# Reshaping a nanobody against a Streptomyces SMI1/KNR4 family protein

The target, an SMI1/KNR4 family protein from Streptomyces, possibly a single domain: MASSQLPPGWTLEEIRRVSGDREARPLHTARVVTGWPVQSGRLRPEIVLGFHDLCLVKAVNDEDWYMGSLNDDGSVTCWSVYGNFYDALRGL

The starting nanobody, numbered sequentially like the target: DVQLVESGGGSVQAGGSLRLSCAASGKISSNSPMGWFRQAPGKEREGVAAGVAGVDKTYYADSVKGRFTVSLDNAENTVYLQMNSLKPEDTALYYCAAVVPVRLPSGRGEPIEYWGQGTQVTVSS

In silico complex, binder last:
């Protein structure tokens, strides 16, 4: 499984431009990612993109994009859900 | 600022049903989750059910699956919890909660959790 990848059809330059975060970057997927409420389950991340202290996550076998907080311990706690990547980038 | 107001709690015999409602006084994006937590005496607060209207997703604790149904009315900023086949162990103070992203003056968003005051559900055997 790739550990640092971009959504198909997107370049890092485009992601940075649309999000407005010039330091946006892909992150390794080897991290704990949970949904709100936390005890309801864990996500299996396929793509993790970092935007300072925010993340966008694409999970395996899930069409939606999750927005969450990048915690100090490297885990991600997700609390918003978007139906496509462009809408998720605009939500940052 | 968002205020959450729960209603619909009360007492019921085991096997009965109750429907909780939670109305939000401010705008909540359809991408923001709204849901229910509960806390029984001497126990930690636990998540019960939640939903995200804009993507039509719902989440349930294992202990309530098949018995409870969460639904969201995005137009009314309201979340409901239909509780069927109630058991004495469902007795708790039930809280409505929502997570709303708020943009700071710096331009970065941050998640803000809003909580209601709770509504008591008591299930007698």
């Amino acid at each position: 499984m790739a550990s640092s990848q971009l959504p198909p059809g997107w370049t890092l330059e485009e992601i940075r431009r649309v999000s407005g975060d010039r330091e946006a970057r892909p992150l390794h997927t080897a991290r704990v990612v949970t949904g709100w409420p936390v005890q309801s389950g864990r996500l299996r991340p396929e793509i993790v993109l970092g935007f300072h202290d925010l993340c966008l996550v694409k999970a395996v076998n899930d069409e939606d994009w999750y927005m969450g907080s990048l915690n100090d311990d490297g885990s991600v706690t997700c609390w918003s859900v978007y139906g496509n990547f462009y809408d998720a980038l605009r939500g940052l | 600022d968002v205020q959450l107001v729960e209603s619909g709690g009360g007492s019921v015999q085991a096997g009965g049903s109750l429907r909780l409602s939670c109305a939000a006084s401010g705008k909540i994006s359809s991408n923001s989750p709204m849901g229910w937590f509960r806390q029984a005496p001497g126990k930690e607060r636990e998540g019960v059910a939640a939903g995200v209207a804009g993507v039509d997703k719902t989440y349930y604790a294992d202990s309530v699956k098949g018995r409870f149904t969460v639904s969201l009315d995005n137009a009314e900023n309201t979340v409901y919890l239909q509780m069927n086949s109630l058991k004495p162990e469902d007795t708790a103070l039930y809280y409505c909660a929502a997570v709303v992203p708020v943009r700071l003056p710096s331009g970065r968003g941050e998640p803000i959790e809003y909580w209601g005051q709770g509504t008591q559900v008591t299930v007698s055997s």

Nothing here was measured; every structure and every effect on binding is a prediction.

## Mutant 1: E110K

Predicted affinity following E110K turned out essentially unchanged. Glu110, in the binder's CDR3 loop, had no lasting contact, and lysine only grazed the target's Leu54. Charge seemed to matter little this far out, and the starting sequence remained the working design.

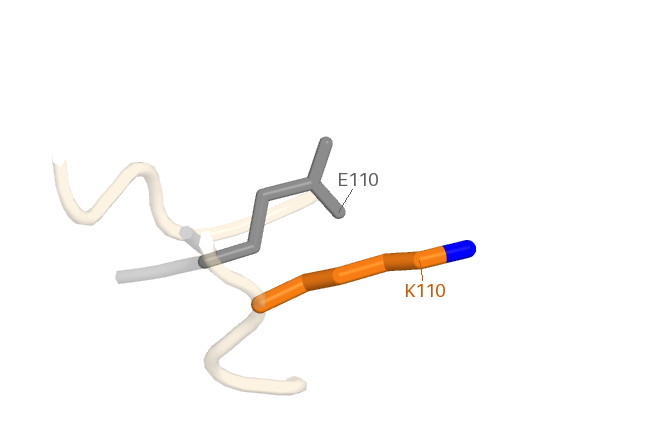
E110K, with no target residue near enough to draw; close-ups show old side chains in gray, new ones in orange and target residues in blue. In every panel, a dashed line is a polar contact in that particular model; the discussion ignores those that don't recur across predictions.

## Mutant 2: G54A

Modelled engagement of the target by the G54A mutant intensified. Glycine at this CDR2 position had made no steady contact, whereas alanine's methyl group brushed the target's Val81. So light a touch explains little, though alanine may also have steadied the loop. The replacement was kept.

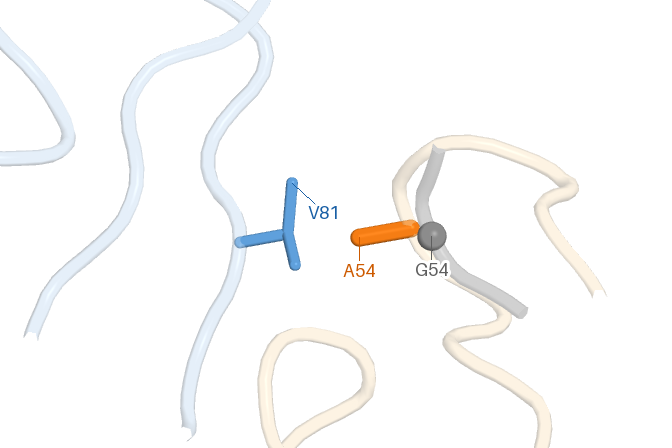
G54A beside the target's Val81.

## Mutant 3: G109L

Where G109L was made, the binder's predicted affinity climbed. Gly109 in CDR3 had merely skimmed the target's Leu54, but leucine settled against both Leu54 and Trp79. Covering these greasy side chains probably outweighed the loss of a hydrogen bond from the binder's Lys57 to the target's Tyr66. Leu109 joined Ala54 in the working design.

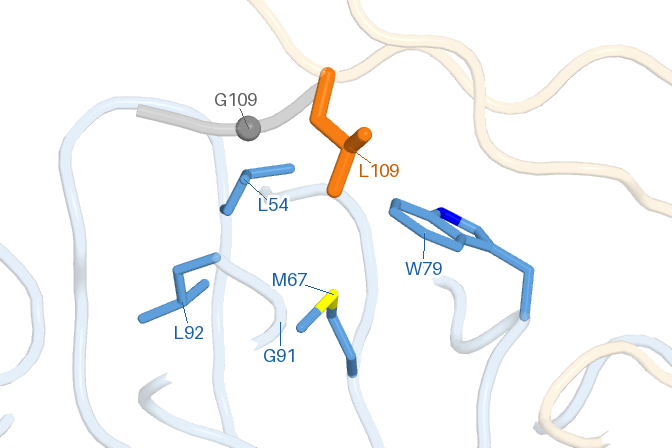
G109L among the target's Leu54, Met67, Trp79, Gly91 and Leu92.

## Mutant 4: V99D and R103Y

Computed affinity following V99D and R103Y turned out far lower, and no reliable binding position emerged. In CDR3, Val99 had rested on the target's Trp36 and Trp79, while Arg103 had hydrogen-bonded to the backbone of its Gly91 and Leu92. Burying a charge against tryptophans or losing arginine's hydrogen-bond donors could each have been responsible. Both replacements were dropped.

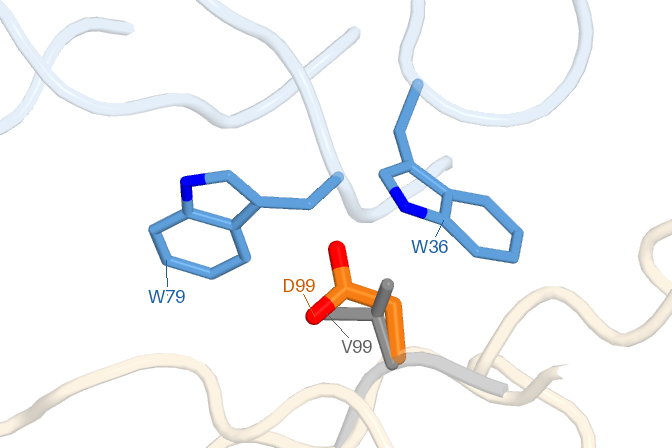
V99D, laid onto the earlier design's pose, with the target's Trp36 and Trp79.

## Mutant 5: A54R and A98P

Predicted engagement by the mutant carrying A54R and A98P waned sharply, leaving no trustworthy pose. Ala54 in CDR2 had lightly touched the target's Val81, and Ala98 in CDR3 its Trp36. Arginine may have been too bulky, or proline may have distorted the base of CDR3. Neither was kept.

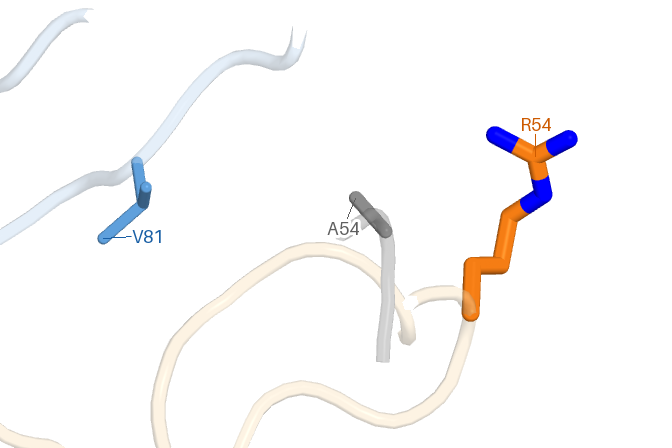
A54R, laid onto the earlier design's pose, near the target's Val81.

## Mutant 6: P111D

With P111D, the binder's expected affinity slipped. Aspartate lay against the target's Trp79 as this CDR3 proline had, but the binder's Pro33 lost contact with that ring. A carboxylate is costly to strip of water, which probably made it a poorer neighbour for tryptophan. Pro111 stayed.

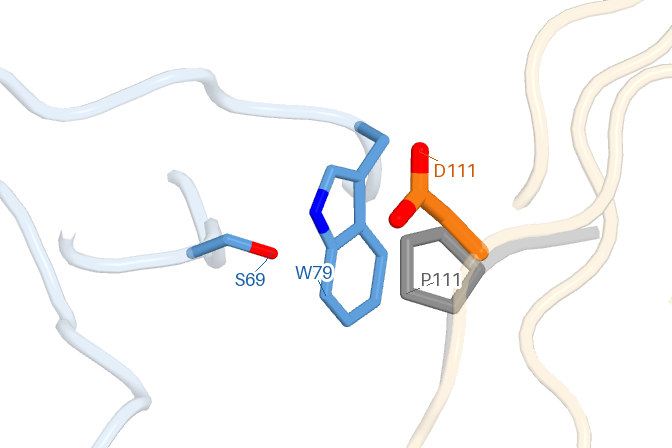
P111D with the target's Ser69 and Trp79.

## Mutant 7: L109Y

Predicted affinity following L109Y turned out lower. Tyrosine kept leucine's contacts with the target's Leu54 and Trp79, and the binder's Arg108 came to lie against the target's Asp53. However, the binder's Pro33 again parted from Trp79. Since leucine had beaten glycine here, the site seemed to suit moderate hydrophobic bulk better than a broad, rigid ring. Leu109 was retained.

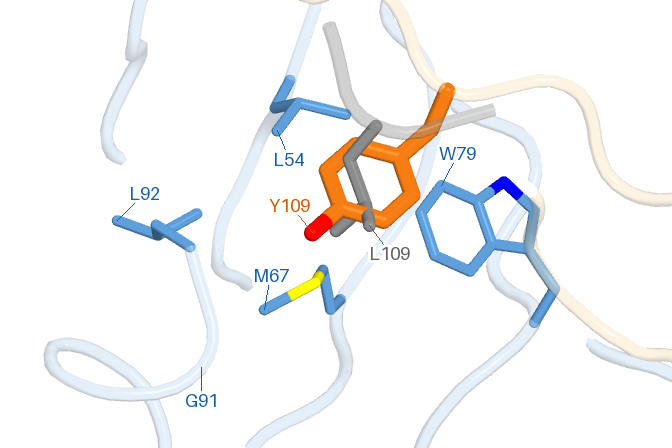
L109Y among the target's Leu54, Met67, Trp79, Gly91 and Leu92.

## Mutant 8: V55L

Modelled engagement by the V55L mutant persisted much as before. Like valine, leucine at this CDR2 position nestled against the target's Asp64, Val81 and Tyr82. Hydrogen bonds appeared from the binder's Ser32 to the target's Trp79 backbone and Ser80, and from its Lys57 to the target's Tyr66, without evident benefit. The working design kept valine.

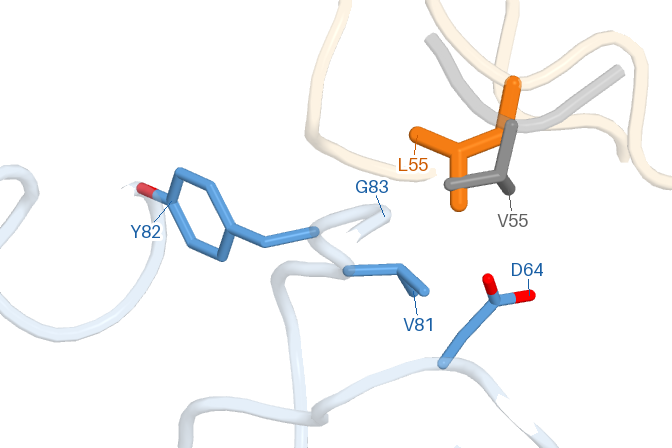
V55L with the target's Asp64, Val81, Tyr82 and Gly83.

## Mutant 9: A50T and E113I

Where A50T and E113I were made, computed affinity fell. In CDR2, threonine traded alanine's contact with the target's Pro37 for Trp36 and Val38. In CDR3, isoleucine could not reproduce glutamate's hydrogen bond to Trp36 and hardly reached it. The cost could not be assigned to either replacement, and both were discarded.

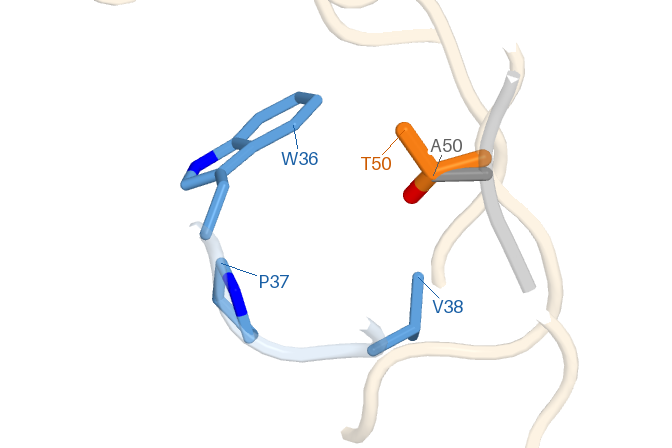
A50T beside the target's Trp36, Pro37 and Val38.

## Mutant 10: Y59P and P111W

Predicted affinity following Y59P and P111W turned out much lower, with no dependable pose. Tyr59 in CDR2 had leaned on the target's Val38 and hydrogen-bonded to its Tyr66, while Pro111 in CDR3 had sat on its Trp79. Proline at 59 removed a ring and a hydroxyl, and tryptophan at 111 may have crowded the interface. The pair was set aside.

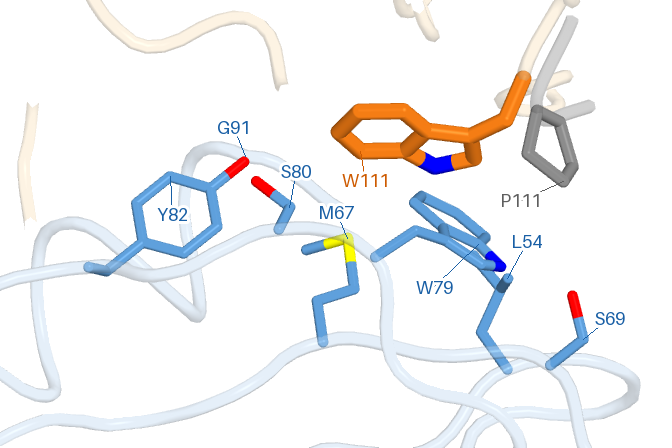
P111W near the target's Leu54, Met67, Trp79 and Tyr82.

## Mutant 11: N31R

Computed engagement by the N31R mutant weakened. Asn31 in CDR1 had gripped the backbone of the target's Val81 through both its own backbone and its side chain, while resting on Tyr82. Arginine kept only the Tyr82 contact, and the binder's Glu113 lost its hydrogen bond to the target's Trp36. Asparagine's short amide apparently suited the exposed strand backbone better, and it stayed.

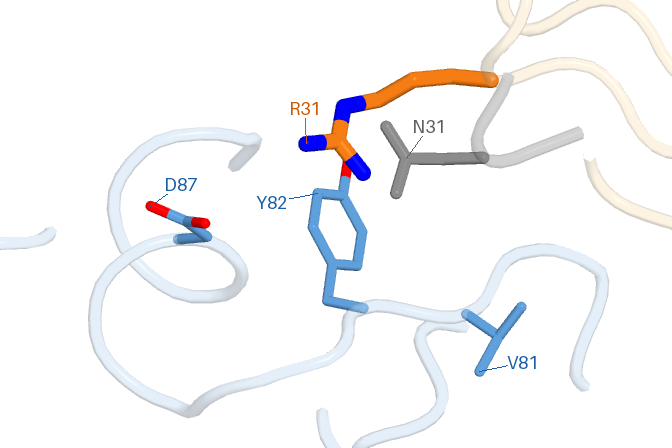
N31R with the target's Val81, Tyr82 and Asp87.

## Mutant 12: N31D and P33R

With N31D and P33R together in CDR1, predicted affinity dropped steeply. Aspartate's backbone hydrogen-bonded to the target's Ser80, but asparagine's hold on Val81 and Tyr82 vanished. Arginine kept proline's contacts with the target's Trp36 and Trp79 and added a bond to the Trp36 backbone.

The binder's Lys57 and Leu109 also gained contacts, with the target's Tyr66 and Met67 respectively. Losing the asparagine's amide donor plausibly hurt, though a charge beside the tryptophans may have too. Neither replacement was adopted.

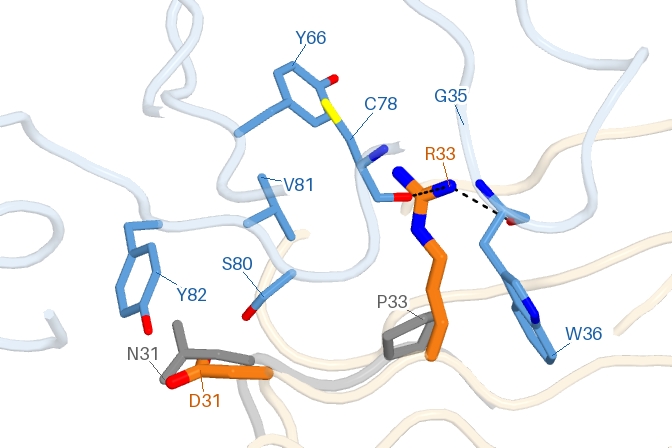
P33R and N31D with the target's Trp36, Ser80, Val81 and Tyr82.

## Mutant 13: V99I

Expected affinity following V99I turned out about the same. Isoleucine covered the target's Trp36 and Trp79 as the CDR3 valine had, so this spot seemed to tolerate a slightly larger hydrophobic residue. The binder's Glu113 lost its hydrogen bond to Trp36 at no apparent net cost. Val99 remained.

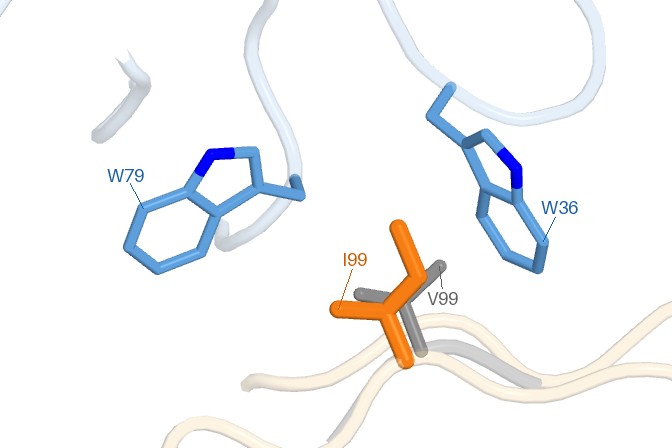
V99I against the target's Trp36 and Trp79.

## Mutant 14: A50N

Predicted engagement by the A50N mutant held steady. Asparagine in CDR2 touched the target's Pro37 just as alanine had, and the binder's Lys57 regained its hydrogen bond to the target's Tyr66. The new amide found no polar partner, which may explain why it added nothing. Ala50 was kept.

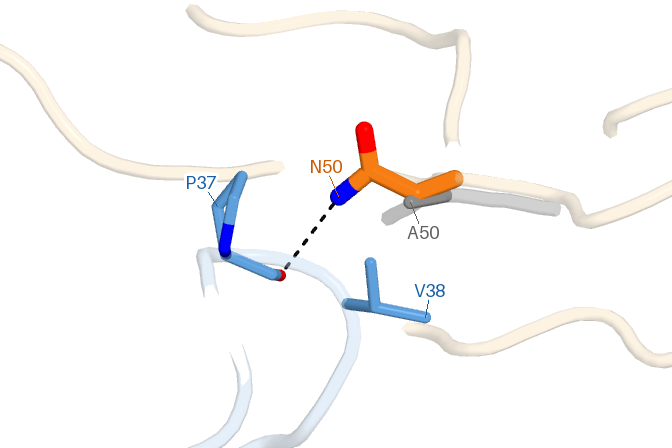
A50N beside the target's Pro37 and Val38.

## Mutant 15: P101G and L104T

Where P101G and L104T were made in CDR3, modelled affinity rose. Glycine gave up most of proline's contact with the target's Trp79, and neither leucine nor threonine at 104 touched the target steadily. Elsewhere, the binder's Asn31 gained a backbone hydrogen bond to the target's Ser80, and its Ala50 met the target's Val38.

A more flexible loop may have let the binder seat better, but neither replacement was tested alone. Both entered the working design.

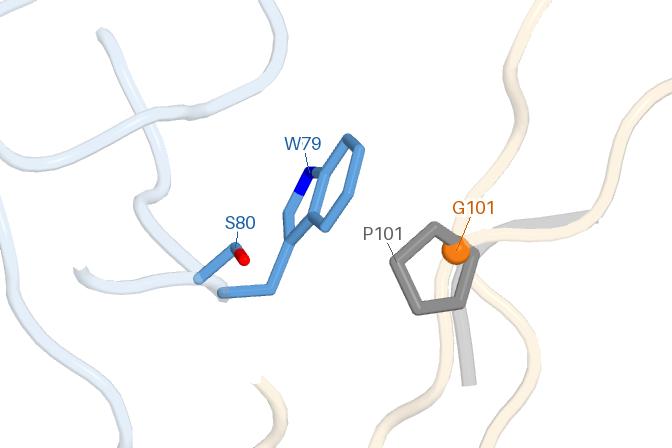
P101G near the target's Trp79 and Ser80.

## Mutant 16: E113D

Predicted affinity following E113D turned out practically unchanged. By now Glu113 in CDR3 only grazed the target's Trp36, and the shorter aspartate did likewise, so there was probably little to lose. A hydrogen bond from the binder's Tyr59 to the target's Tyr66 returned, but the replacement was not taken up.

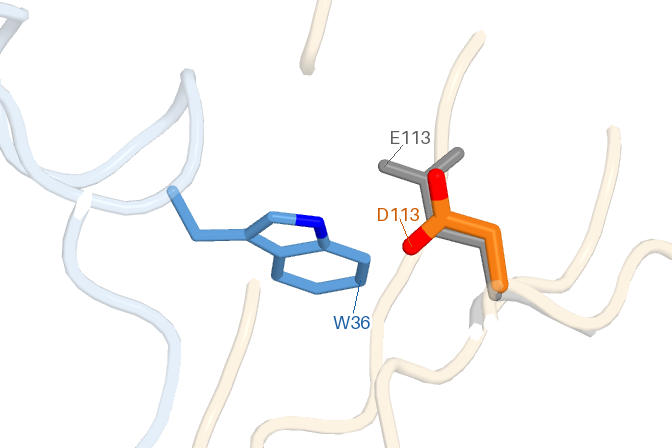
E113D near the target's Trp36.

## Mutant 17: P33V and R108W

Computed engagement by the mutant with P33V and R108W stayed roughly level. Valine in CDR1 kept proline's contacts with the target's Trp36 and Trp79, and its backbone, now with a free NH, hydrogen-bonded to that of Trp79. Tryptophan in CDR3 exchanged arginine's salt bridge to the target's Asp53 for contact with Asp21, His52 and Leu92.

The binder's Leu109 shifted from the target's Leu54 to Leu92, and its Tyr59 bonded to Tyr66, while its Asn31 and Ala50 lost the target's Ser80 and Val38. Gains and losses may have cancelled, and the working design stood.

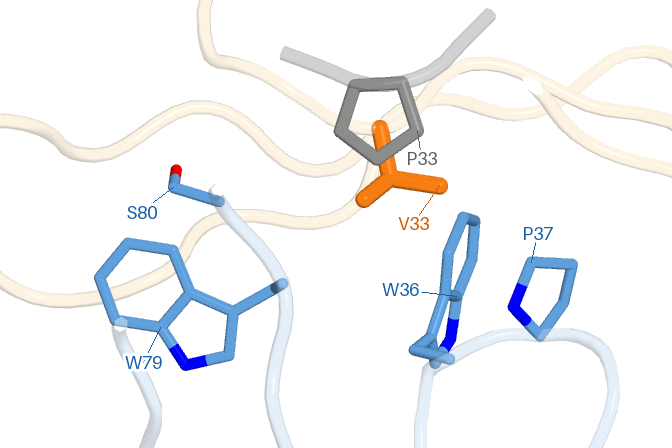
P33V with the target's Trp36, Pro37, Trp79 and Ser80.

## Mutant 18: D56G

Where D56G was made, predicted affinity was preserved. Neither aspartate nor glycine at this CDR2 position held any steady contact, so the side chain seemed to contribute little. Asp56 stayed.

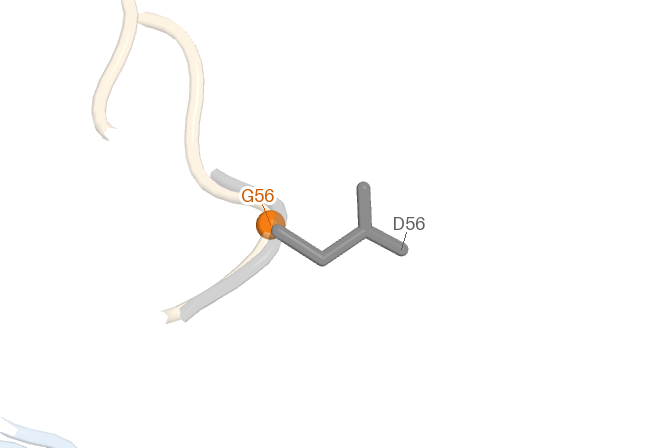
D56G, with no target residue close enough to draw.

## Mutant 19: N31E and V55L

Modelled affinity following N31E and V55L turned out far lower. Glutamate in CDR1 only skimmed the target's Ser80 and Val81, losing asparagine's hydrogen bonds and its contact with Tyr82. Leucine in CDR2 still met the target's Val81 and Tyr82, but no longer Asp64. Because V55L alone had been neutral in an earlier design, N31E was the likelier cause. Neither was kept.

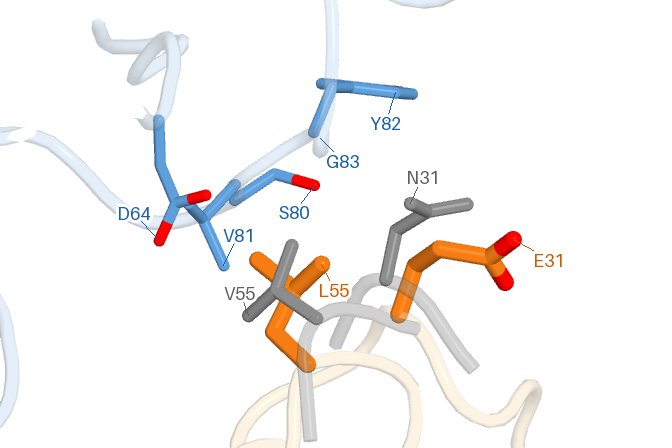
V55L and N31E with the target's Asp64, Ser80, Val81 and Tyr82.

## What this target wants from a binder

The best design carried G54A, P101G, L104T and G109L, and was predicted to bind far better than the start, with a confidently modelled interface.

Its sequence: DVQLVESGGGSVQAGGSLRLSCAASGKISSNSPMGWFRQAPGKEREGVAAGVAAVDKTYYADSVKGRFTVSLDNAENTVYLQMNSLKPEDTALYYCAAVVGVRTPSGRLEPIEYWGQGTQVTVSS

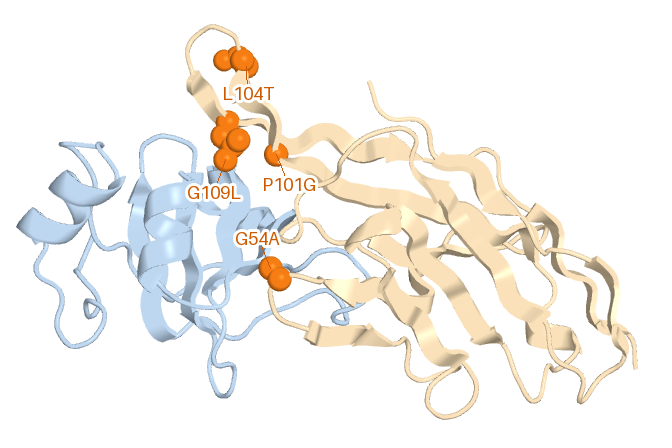
The final complex, with the target pale blue, the binder pale orange and side chains differing from the start as orange spheres.

The predictions favored covering the target's Trp36 and Trp79 with nonpolar side chains, supplied by the binder's Pro33, Phe37, Ala97, Val99 and Pro111. Leucine at binder position 109, preferred over glycine and tyrosine, extended that cover to the target's Leu54 and Met67.

Along the target's Ser80 to Tyr82 strand, they favored the binder's Asn31 for hydrogen bonding, with Val52, Ala54 and Val55 as small hydrophobic neighbours. Gly101 and Thr104 in the binder helped as a pair. Around the rim, the binder's Lys57 paired with the target's Asp62 and Asp64, its Arg103 with the Gly91 and Leu92 backbone, and its Tyr59 with Val38 and Gln39. Its Arg108 bridged to Asp53 but appeared replaceable.

The predictions argued against replacing Asn31 with a charged residue or putting aspartate at 111. Charges at 33 or 99 and new prolines at 59 or 98 were also suspect, although each appeared only alongside another replacement. Extra hydrogen bonds alone did not reliably improve predicted binding.